# Nanobody mutations at the surface of a ribbon-helix-helix protein

A phenylalanine near the end of a helix marked the binding site on the target, a ribbon-helix-helix domain-containing protein from Arenibaculum sp. The binder was a 117-residue nanobody. All structures and effects on binding came from computational prediction, and none was measured.

Target sequence: MTDPAREDGVRMPRSANPQSQVTRTVVVRGHRTSIRMESVFWHLIESISTTEGLGVDDLLSEIDARRGQLTLTAAVRVFAVTYFKDAPPPR

Starting nanobody: QVQLQESGGGLVQPGGSLRLSCAASGSLDNAFVVGWYRQAPGKQREPVAISINGRRTDYAEPVKGRFTISRDNAQNKVYLQMNSLKPEDTAVYYCWLLLEENLEFSWGQGTQVTVSS

Structure prediction before any mutation:
């Protein structure tokens, strides 16, 4: 049976486990900043970036612009969960 | 809070197949991401496969096309079907999950897979 959810354009992270905290320096709405979050969420962000055709910095900038009172990291986590819960199943 | 226990490991010849099972002590309805990782002797842990909210799966390059992750939420189980096994697949395999509600991780205890003649 073929798994229809498979997506060839996104790689699994190389880190030791999905809970490992990973810090990346990014540019968010014109400002250089560092974000520290779990490796699995970086994987989710990369996956969304690929699907939507947005660079990671651009995607993070859109999340930041809509975060309201959340921290950027909290907004990223909420966005990733909401994205995968609300979107139709991928082919 | 959720406890995980792997089973289905063992000794298998190159080219063989195994199906790993991961039993959860509670409901998988809150399991946003479920996954498998492995650790071979003397090596770092490495990811194998993840299932994101039942809608998307991703695989590590060495196992693409050979391994399939799946869920059975009715039985609170996660599976890893491993086909075309190679000696380099020899490792302890661990399942894990990330709960949606509070973003807490749970880890299994591991099951040994040995691929040898």
């Amino acid at each position: 049976m073929t798994d229809p959810a498979r997506e060839d354009g996104v790689r699994m992270p190389r880190s030791a486990n999905p809970q490992s905290q990973v810090t990346r320096t990014v540019v968010v709405r014109g400002h250089r900043t560092s974000i520290r979050m779990e490796s699995v969420f970086w994987h989710l962000i990369e996956s969304i970036s690929t699907t939507e055709g947005l660079g990671v910095d651009d995607l993070l900038s859109e999340i930041d612009a809509r975060r309201g009172q959340l921290t950027l990291t909290a907004a990223v986590r909420v966005f990733a969960v909401t994205y995968f819960k609300d979107a139709p199943p991928p082919r | 809070q959720v406890q995980l226990q792997e089973s289905g490991g063992g000794l298998v010849q190159p080219g063989g197949s195994l199906r790993l099972s991961c039993a959860a002590s509670g409901s998988l309805d809150n399991a946003f991401v479920v996954g498998w990782y492995r650790q071979a002797p003397g090596k770092q842990r490495e990811p194998v496969a993840i299932s994101i909210n039942g809608r998307r799966t991703d695989y590590a390059e060495p196992v693409k096309g050979r391994f399939t992750i799946s869920r059975d939420n009715a039985q609170n189980k996660v599976y890893l079907q491993m086909n075309s096994l190679k000696p380099e697949d020899t490792a302890v395999y661990y399942c894990w999950l990330l709960l949606e509600e509070n973003l807490e991780f749970s880890w299994g205890q591991g099951t040994q897979v040995t691929v040898s003649s």

Each chain was numbered sequentially, without an antibody numbering scheme. All mutations were in the binder, and each variant was compared with the parent sequence, the best design up to that point.

## Asp58 to Glu and Leu103 to Phe

Asp58 in CDR2 hydrogen-bonded to target His43, and Leu103 in CDR3 lay against target Phe41 and Arg77. The predicted outcome of replacing them with Glu and Phe was improved binding, and this variant became the parent sequence. Both kept their partners. An aromatic ring may have covered Phe41 better, although the mutations' effects were not separable here.

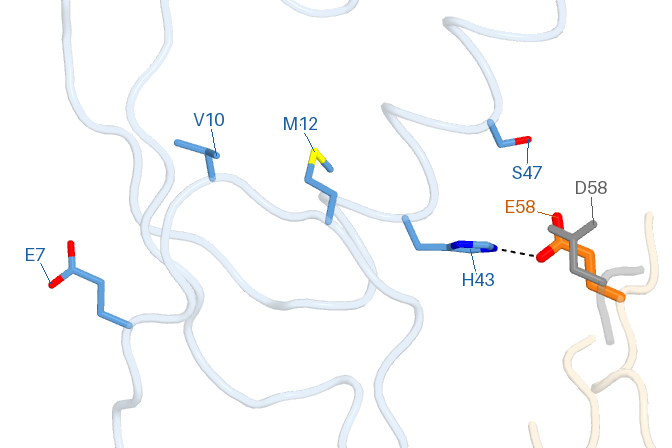
Asp58 to Glu near target His43 and Ser47, with the old side chain gray, the new one orange and target residues blue. In every panel, a dashed line is a polar contact in that particular model; the text counts only contacts that most of the models share.

## Arg55 to Lys

Arg55 in CDR2 hydrogen-bonded to the backbone of target Ala87 and touched Pro89. Carrying Lys, the binder was predicted to bind much as before, and the parent sequence stayed. Lys reached the target backbone at Lys85 and Ala87 but left Pro89, apparently an even exchange.

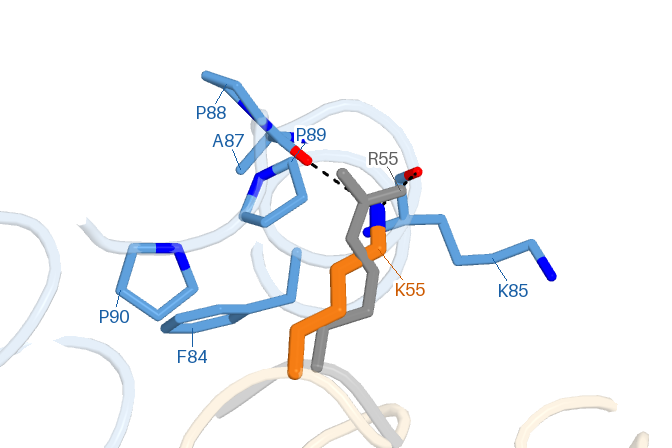
Arg55 to Lys beside target Lys85, Ala87 and Pro89.

## Arg55 to Lys and Arg56 to Leu

Lys55 was paired with Leu in place of Arg56, which hydrogen-bonded to target Ser47 and rested on Phe84. This variant looked like a worse binder in the model and was dropped. Leu only grazed those residues, so the likely cost was losing a hydrogen bond with little packing in return.

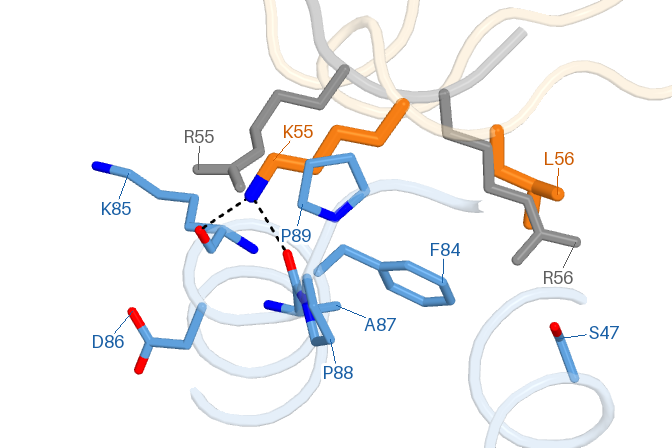
Arg55 to Lys and Arg56 to Leu near target Ser47, Phe84 and Ala87.

## Ile52 to Val, Asn53 to Ser, Arg55 to Lys and Arg56 to Leu

The same pair was joined by two more CDR2 mutations. Ile52 touched target Leu44 and Phe84, while Asn53 hydrogen-bonded to the Phe84 backbone. Bearing all four, the binder was predicted to bind more strongly and became the parent sequence.

Ser53 lacked that hydrogen bond, but Lys55 now bonded to the target backbone at Phe84, Lys85 and Ala87. All four residues packed against Phe84. The smaller Val52 and Ser53 may have let the loop settle, placing the lysine amine among the carbonyls exposed at the helix end.

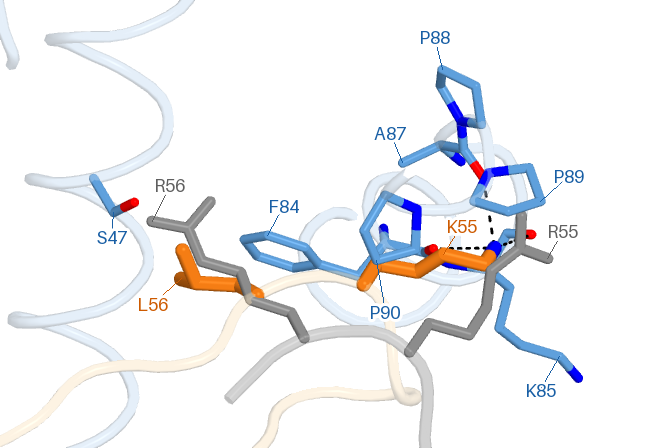
Arg55 to Lys and Arg56 to Leu beside target Phe84, Lys85, Ala87 and Pro89.

## Leu28 to Ile and Phe105 to Trp

Leu28 in CDR1 had no stable target contact, whereas Phe105 in CDR3 covered target Pro18, Gln19, Glu38 and Val40. With Ile and Trp, the modelled association was about as strong as before, and neither was retained. Ile28 stayed off the interface and Trp105 met the same partners, suggesting that the larger ring fitted but added little.

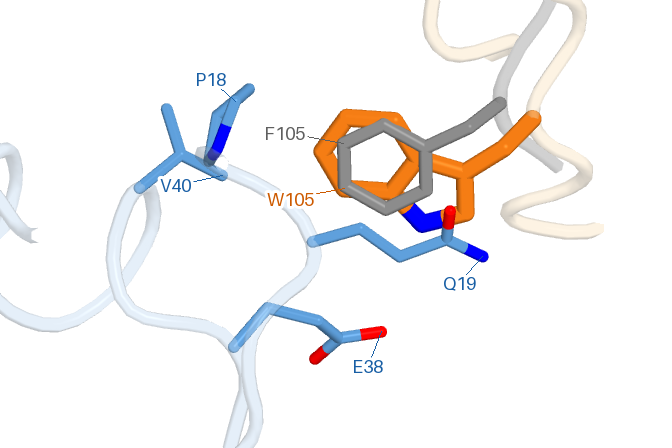
Phe105 to Trp against target Pro18, Gln19, Glu38 and Val40.

## Ile50 to Val, Glu58 to Gln, Trp96 to Leu and Phe105 to Val

Ile50 brushed target His43, Glu58 hydrogen-bonded to it, and Trp96 and Phe105 both lay on target Pro18. These mutations greatly weakened predicted binding and were rejected. No reliable complex emerged. Aromatic faces pack well on proline, so removing two was a plausible but unisolated cause.

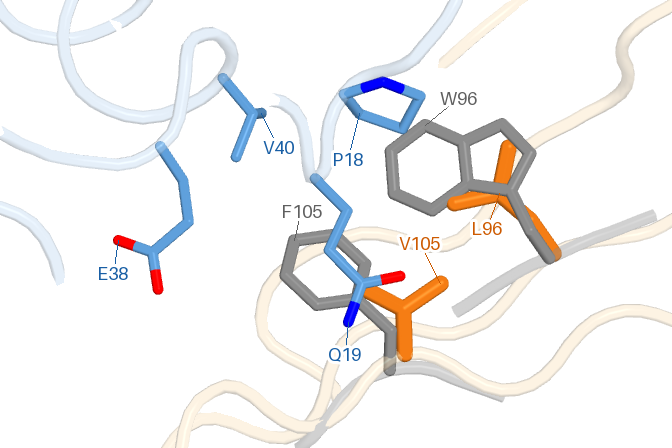
Phe105 to Val and Trp96 to Leu, overlaid on the parent's pose, near target Pro18 and Val40.

## Glu58 to Thr

Glu58, the partner of target His43, was mutated alone. The computed outcome for Thr was essentially no change, and Glu stayed. Thr preserved the hydrogen bond and also touched target Met12, suggesting that this contact did not need a negative charge.

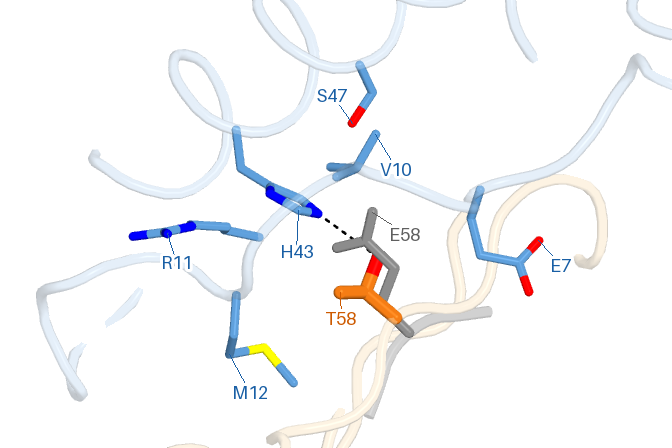
Glu58 to Thr near target Met12 and His43.

## Phe103 to Leu

Phe103 now touched target Phe41, Arg77 and Val81. With Leu restored, the binder was predicted to be weaker, so Phe stayed. Leu missed Val81, and binder Glu100 also lost contact with it. The ring's longer reach probably contributed to the gain in the first variant.

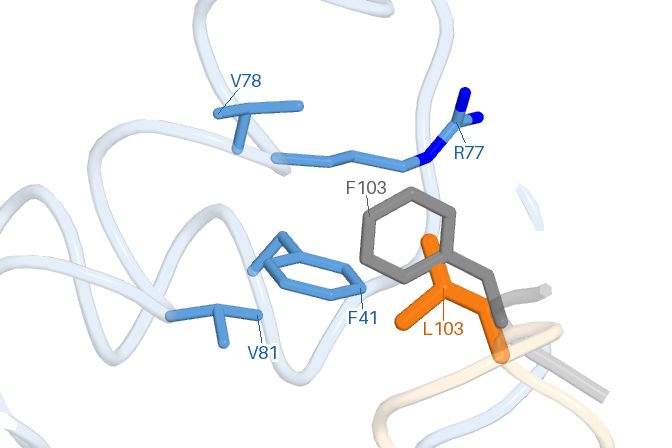
Phe103 to Leu beside target Phe41, Arg77 and Val81.

## Leu28 to Ile, Leu56 to Arg, Glu58 to Asp and Phe103 to Leu

Ile at the noncontacting position 28 accompanied three reversions, at residues touching target Phe84, His43 and the Phe41 patch, respectively. The variant looked worse in the prediction and was discarded. Arg56 regained its hydrogen bond to target Ser47, but Leu103 again missed Val81, which might alone have explained the decline.

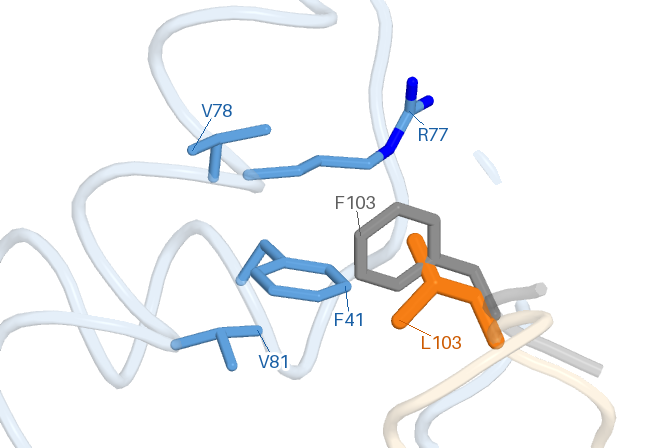
Phe103 to Leu with target Phe41, Arg77, Val78 and Val81.

## Phe32 to Trp

Phe32 in CDR1 sat in a hydrophobic pocket formed by target Phe41, Leu44, Ala80, Val81 and Phe84. Bearing Trp, the binder was expected to bind far less strongly, and Phe was kept. Trp lost Phe84, and binder Lys55 lost its hydrogen bond to the target Lys85 backbone. The indole was probably too large to seat properly.

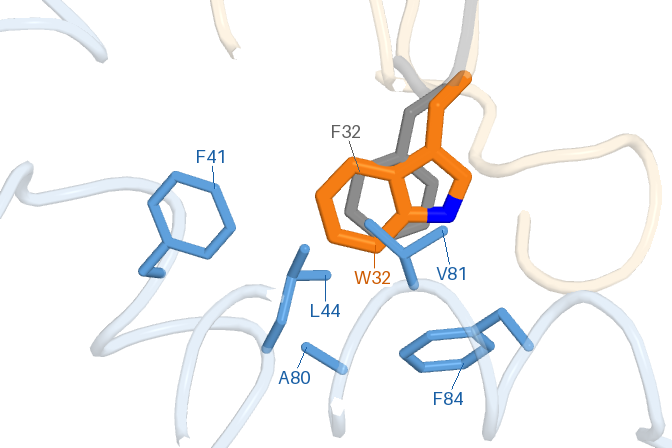
Phe32 to Trp among target Phe41, Leu44, Ala80, Val81 and Phe84.

## Phe32 to Tyr and Phe103 to Tyr

Both phenylalanines touched target Phe41 and Val81. With a hydroxyl added to each, the predicted association was far weaker, and the variant was rejected. The model could not place the binder reliably. Burying polar groups against nonpolar side chains may have been costly at either position.

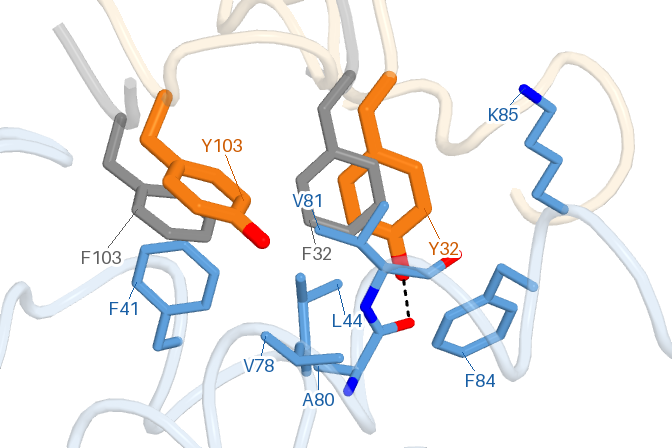
Phe32 to Tyr and Phe103 to Tyr near target Phe41, Val81 and Phe84.

## Phe32 to Tyr and Ser53 to Arg

Tyr at the pocket position was combined with Arg in place of Ser53, which touched target Phe84. The pair sharply reduced predicted binding and was dropped. Again no dependable complex formed. The shared Tyr32 was suspect, although Arg53 could also have been repelled by target Lys85.

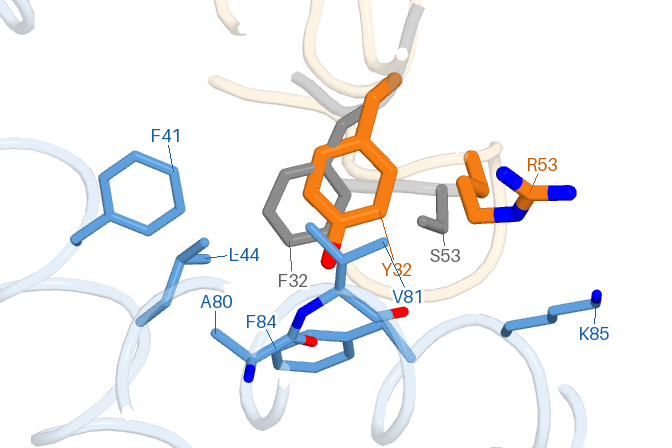
Phe32 to Tyr and Ser53 to Arg near target Leu44, Phe84 and Lys85.

## Leu99 to Arg and Phe105 to Trp

Leu99 in CDR3 made no consistent target contact, and Phe105 covered the patch around target Pro18. The predicted outcome for Arg and Trp was little change, leaving the parent sequence in place. Arg99 found no steady partner, and Trp105 again reproduced the phenylalanine's contacts.

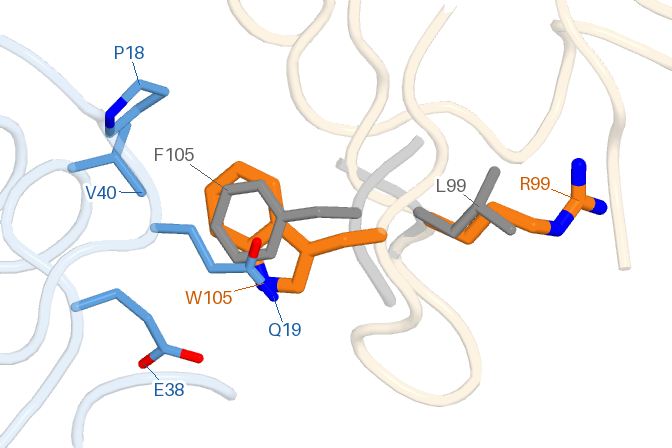
Phe105 to Trp and Leu99 to Arg, shown with target Pro18, Gln19, Glu38 and Val40.

## Trp96 to Asp and Leu98 to Thr

In CDR3, Trp96 lay on target Pro18 and Leu98 on target Phe41. Carrying Asp and Thr, the binder was predicted to be far weaker and was set aside. No convincing binding geometry remained, probably because the short polar side chains could not cover these nonpolar surfaces.

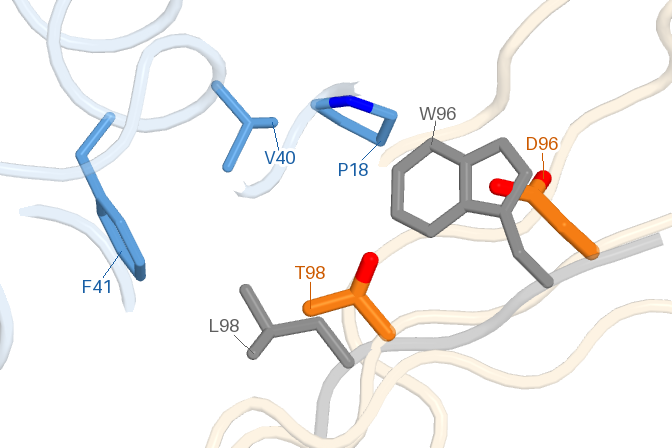
Trp96 to Asp and Leu98 to Thr near target Pro18, Val40 and Phe41.

## Ser53 to Ala

Ser53 rested on target Phe84 without hydrogen-bonding to the target. The Ala variant looked like a better binder in the model and became the parent sequence. Ala kept the same contact, so no new partner explained the gain. Removing a hydroxyl may have lowered the cost of excluding water beside the ring.

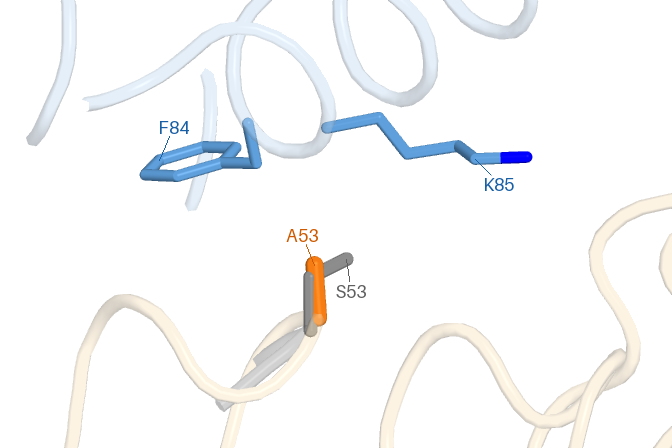
Ser53 to Ala beside target Phe84 and Lys85.

## Val52 to Tyr, Lys55 to Tyr, Tyr59 to Met and Phe105 to Glu

Val52 touched target Leu44 and Phe84, Lys55 bonded to the helix end, Tyr59 skimmed target Arg11 and Met12, and Phe105 covered the Pro18 patch. Bearing these mutations, the binder was predicted to bind far less strongly and was rejected. Its placement was unresolved. Crowding at 52, loss of the lysine amine and a negative charge near target Glu38 were all possible causes.

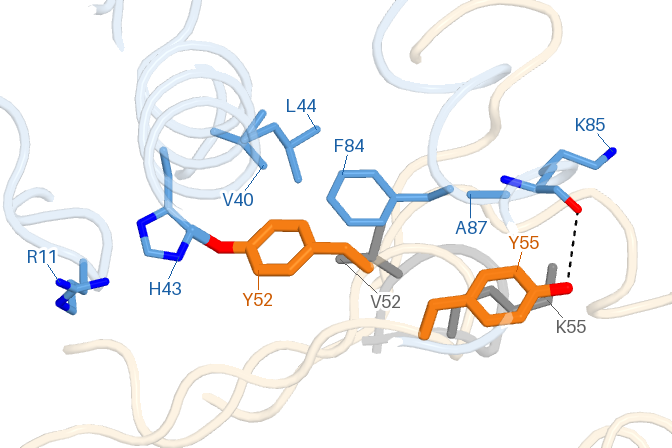
Lys55 to Tyr and Val52 to Tyr near target Leu44, Phe84 and Ala87.

## Phe32 to Tyr

Phe32, then touching target Leu44, Ala80, Val81 and Phe84, was mutated alone. In the Tyr variant, the computed association was far weaker, and Phe stayed. Tyr hydrogen-bonded to the target backbone at Ala80 and Val81 but lost Leu44 and Phe84. The new bonds apparently could not repay the lost packing, and this mutation could have accounted for both earlier Tyr32 results.

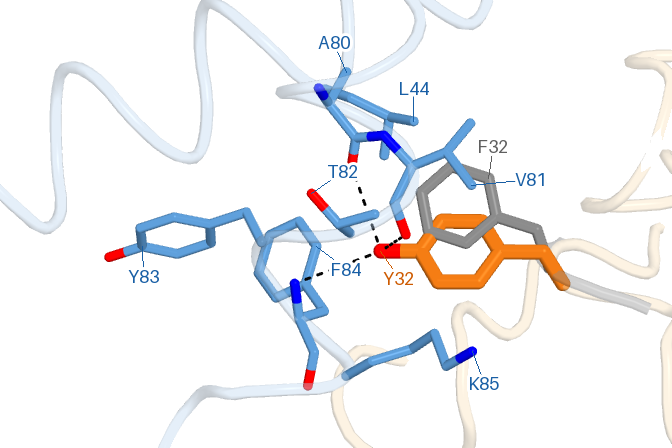
Phe32 to Tyr among target Leu44, Ala80, Val81, Phe84 and Lys85.

## Ala53 to Leu and Tyr59 to Phe

Ala53 touched target Phe84, while Tyr59 lay at the margin, by target Arg11 and Met12. Leu and Phe left predicted binding about as it was and were not adopted. Phe59 remained peripheral. Leu53 added contact with target Lys85, perhaps offset by binder Val52 leaving Leu44 and binder Glu100 packing less against Lys85.

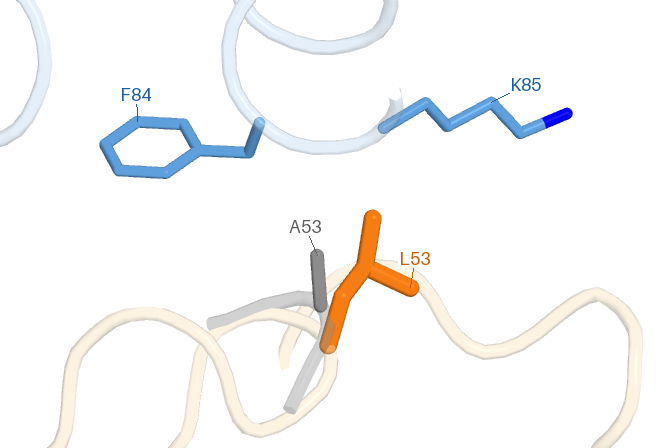
Ala53 to Leu beside target Phe84 and Lys85.

## Lys55 to Leu, Leu56 to Phe, Glu100 to Ile and Phe105 to Met

Lys55 bonded to the target backbone, Leu56 touched target Phe84, Glu100 formed a salt bridge with target Lys85, and Phe105 covered the Pro18 patch. The predicted outcome was a large loss of binding, and the parent sequence stayed. No trustworthy complex was obtained. Removing two polar anchors and the ring at 105 probably outweighed any added hydrophobic surface.

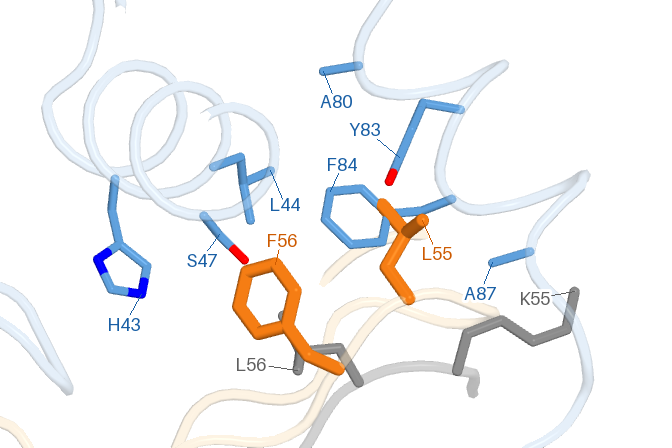
Lys55 to Leu and Leu56 to Phe, overlaid on the parent's pose, near target Ser47, Phe84 and Ala87.

## The best design

The best design carried Ile52 to Val, Asn53 to Ala, Arg55 to Lys, Arg56 to Leu, Asp58 to Glu and Leu103 to Phe. It was predicted to bind far better than the starting nanobody, and its interface was modelled with confidence.

Final sequence: QVQLQESGGGLVQPGGSLRLSCAASGSLDNAFVVGWYRQAPGKQREPVAISVAGKLTEYAEPVKGRFTISRDNAQNKVYLQMNSLKPEDTAVYYCWLLLEENFEFSWGQGTQVTVSS

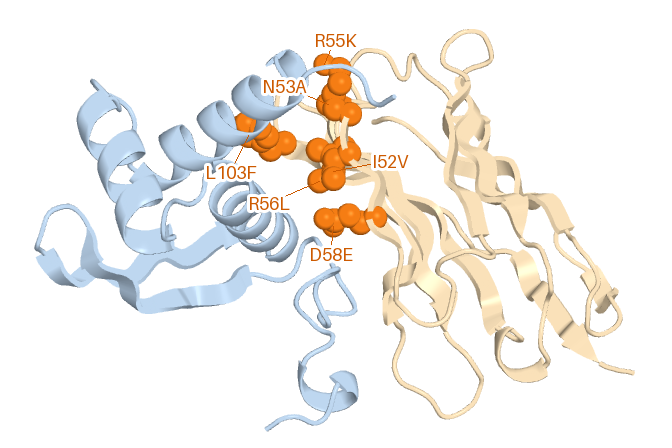
The final complex, with the target pale blue, the binder pale orange and side chains differing from the start as orange spheres.

## What the predictions favored

The predictions favored close nonpolar packing around target Phe41, Leu44, Val81 and Phe84. Binder position 32 needed Phe, since both Trp and Tyr were heavily penalized. Phe outperformed Leu at 103, and Ala outperformed Ser at 53. Val52 and Leu56 helped surround target Phe84 but were favored only within a combined CDR2 change.

Three polar contacts accompanied this core: binder Lys55 to the backbone at the helix end, Glu100 to target Lys85, and Glu58, or equally Thr58, to target His43. A second patch paired binder Trp96 and either Phe or Trp at 105 with target Pro18, while binder Leu98 covered Phe41.

The predictions argued most directly against extra bulk or a hydroxyl at position 32. They also disfavored removing the aromatic rings over Pro18 or the polar anchors at 55 and 100, although those losses occurred only alongside other mutations.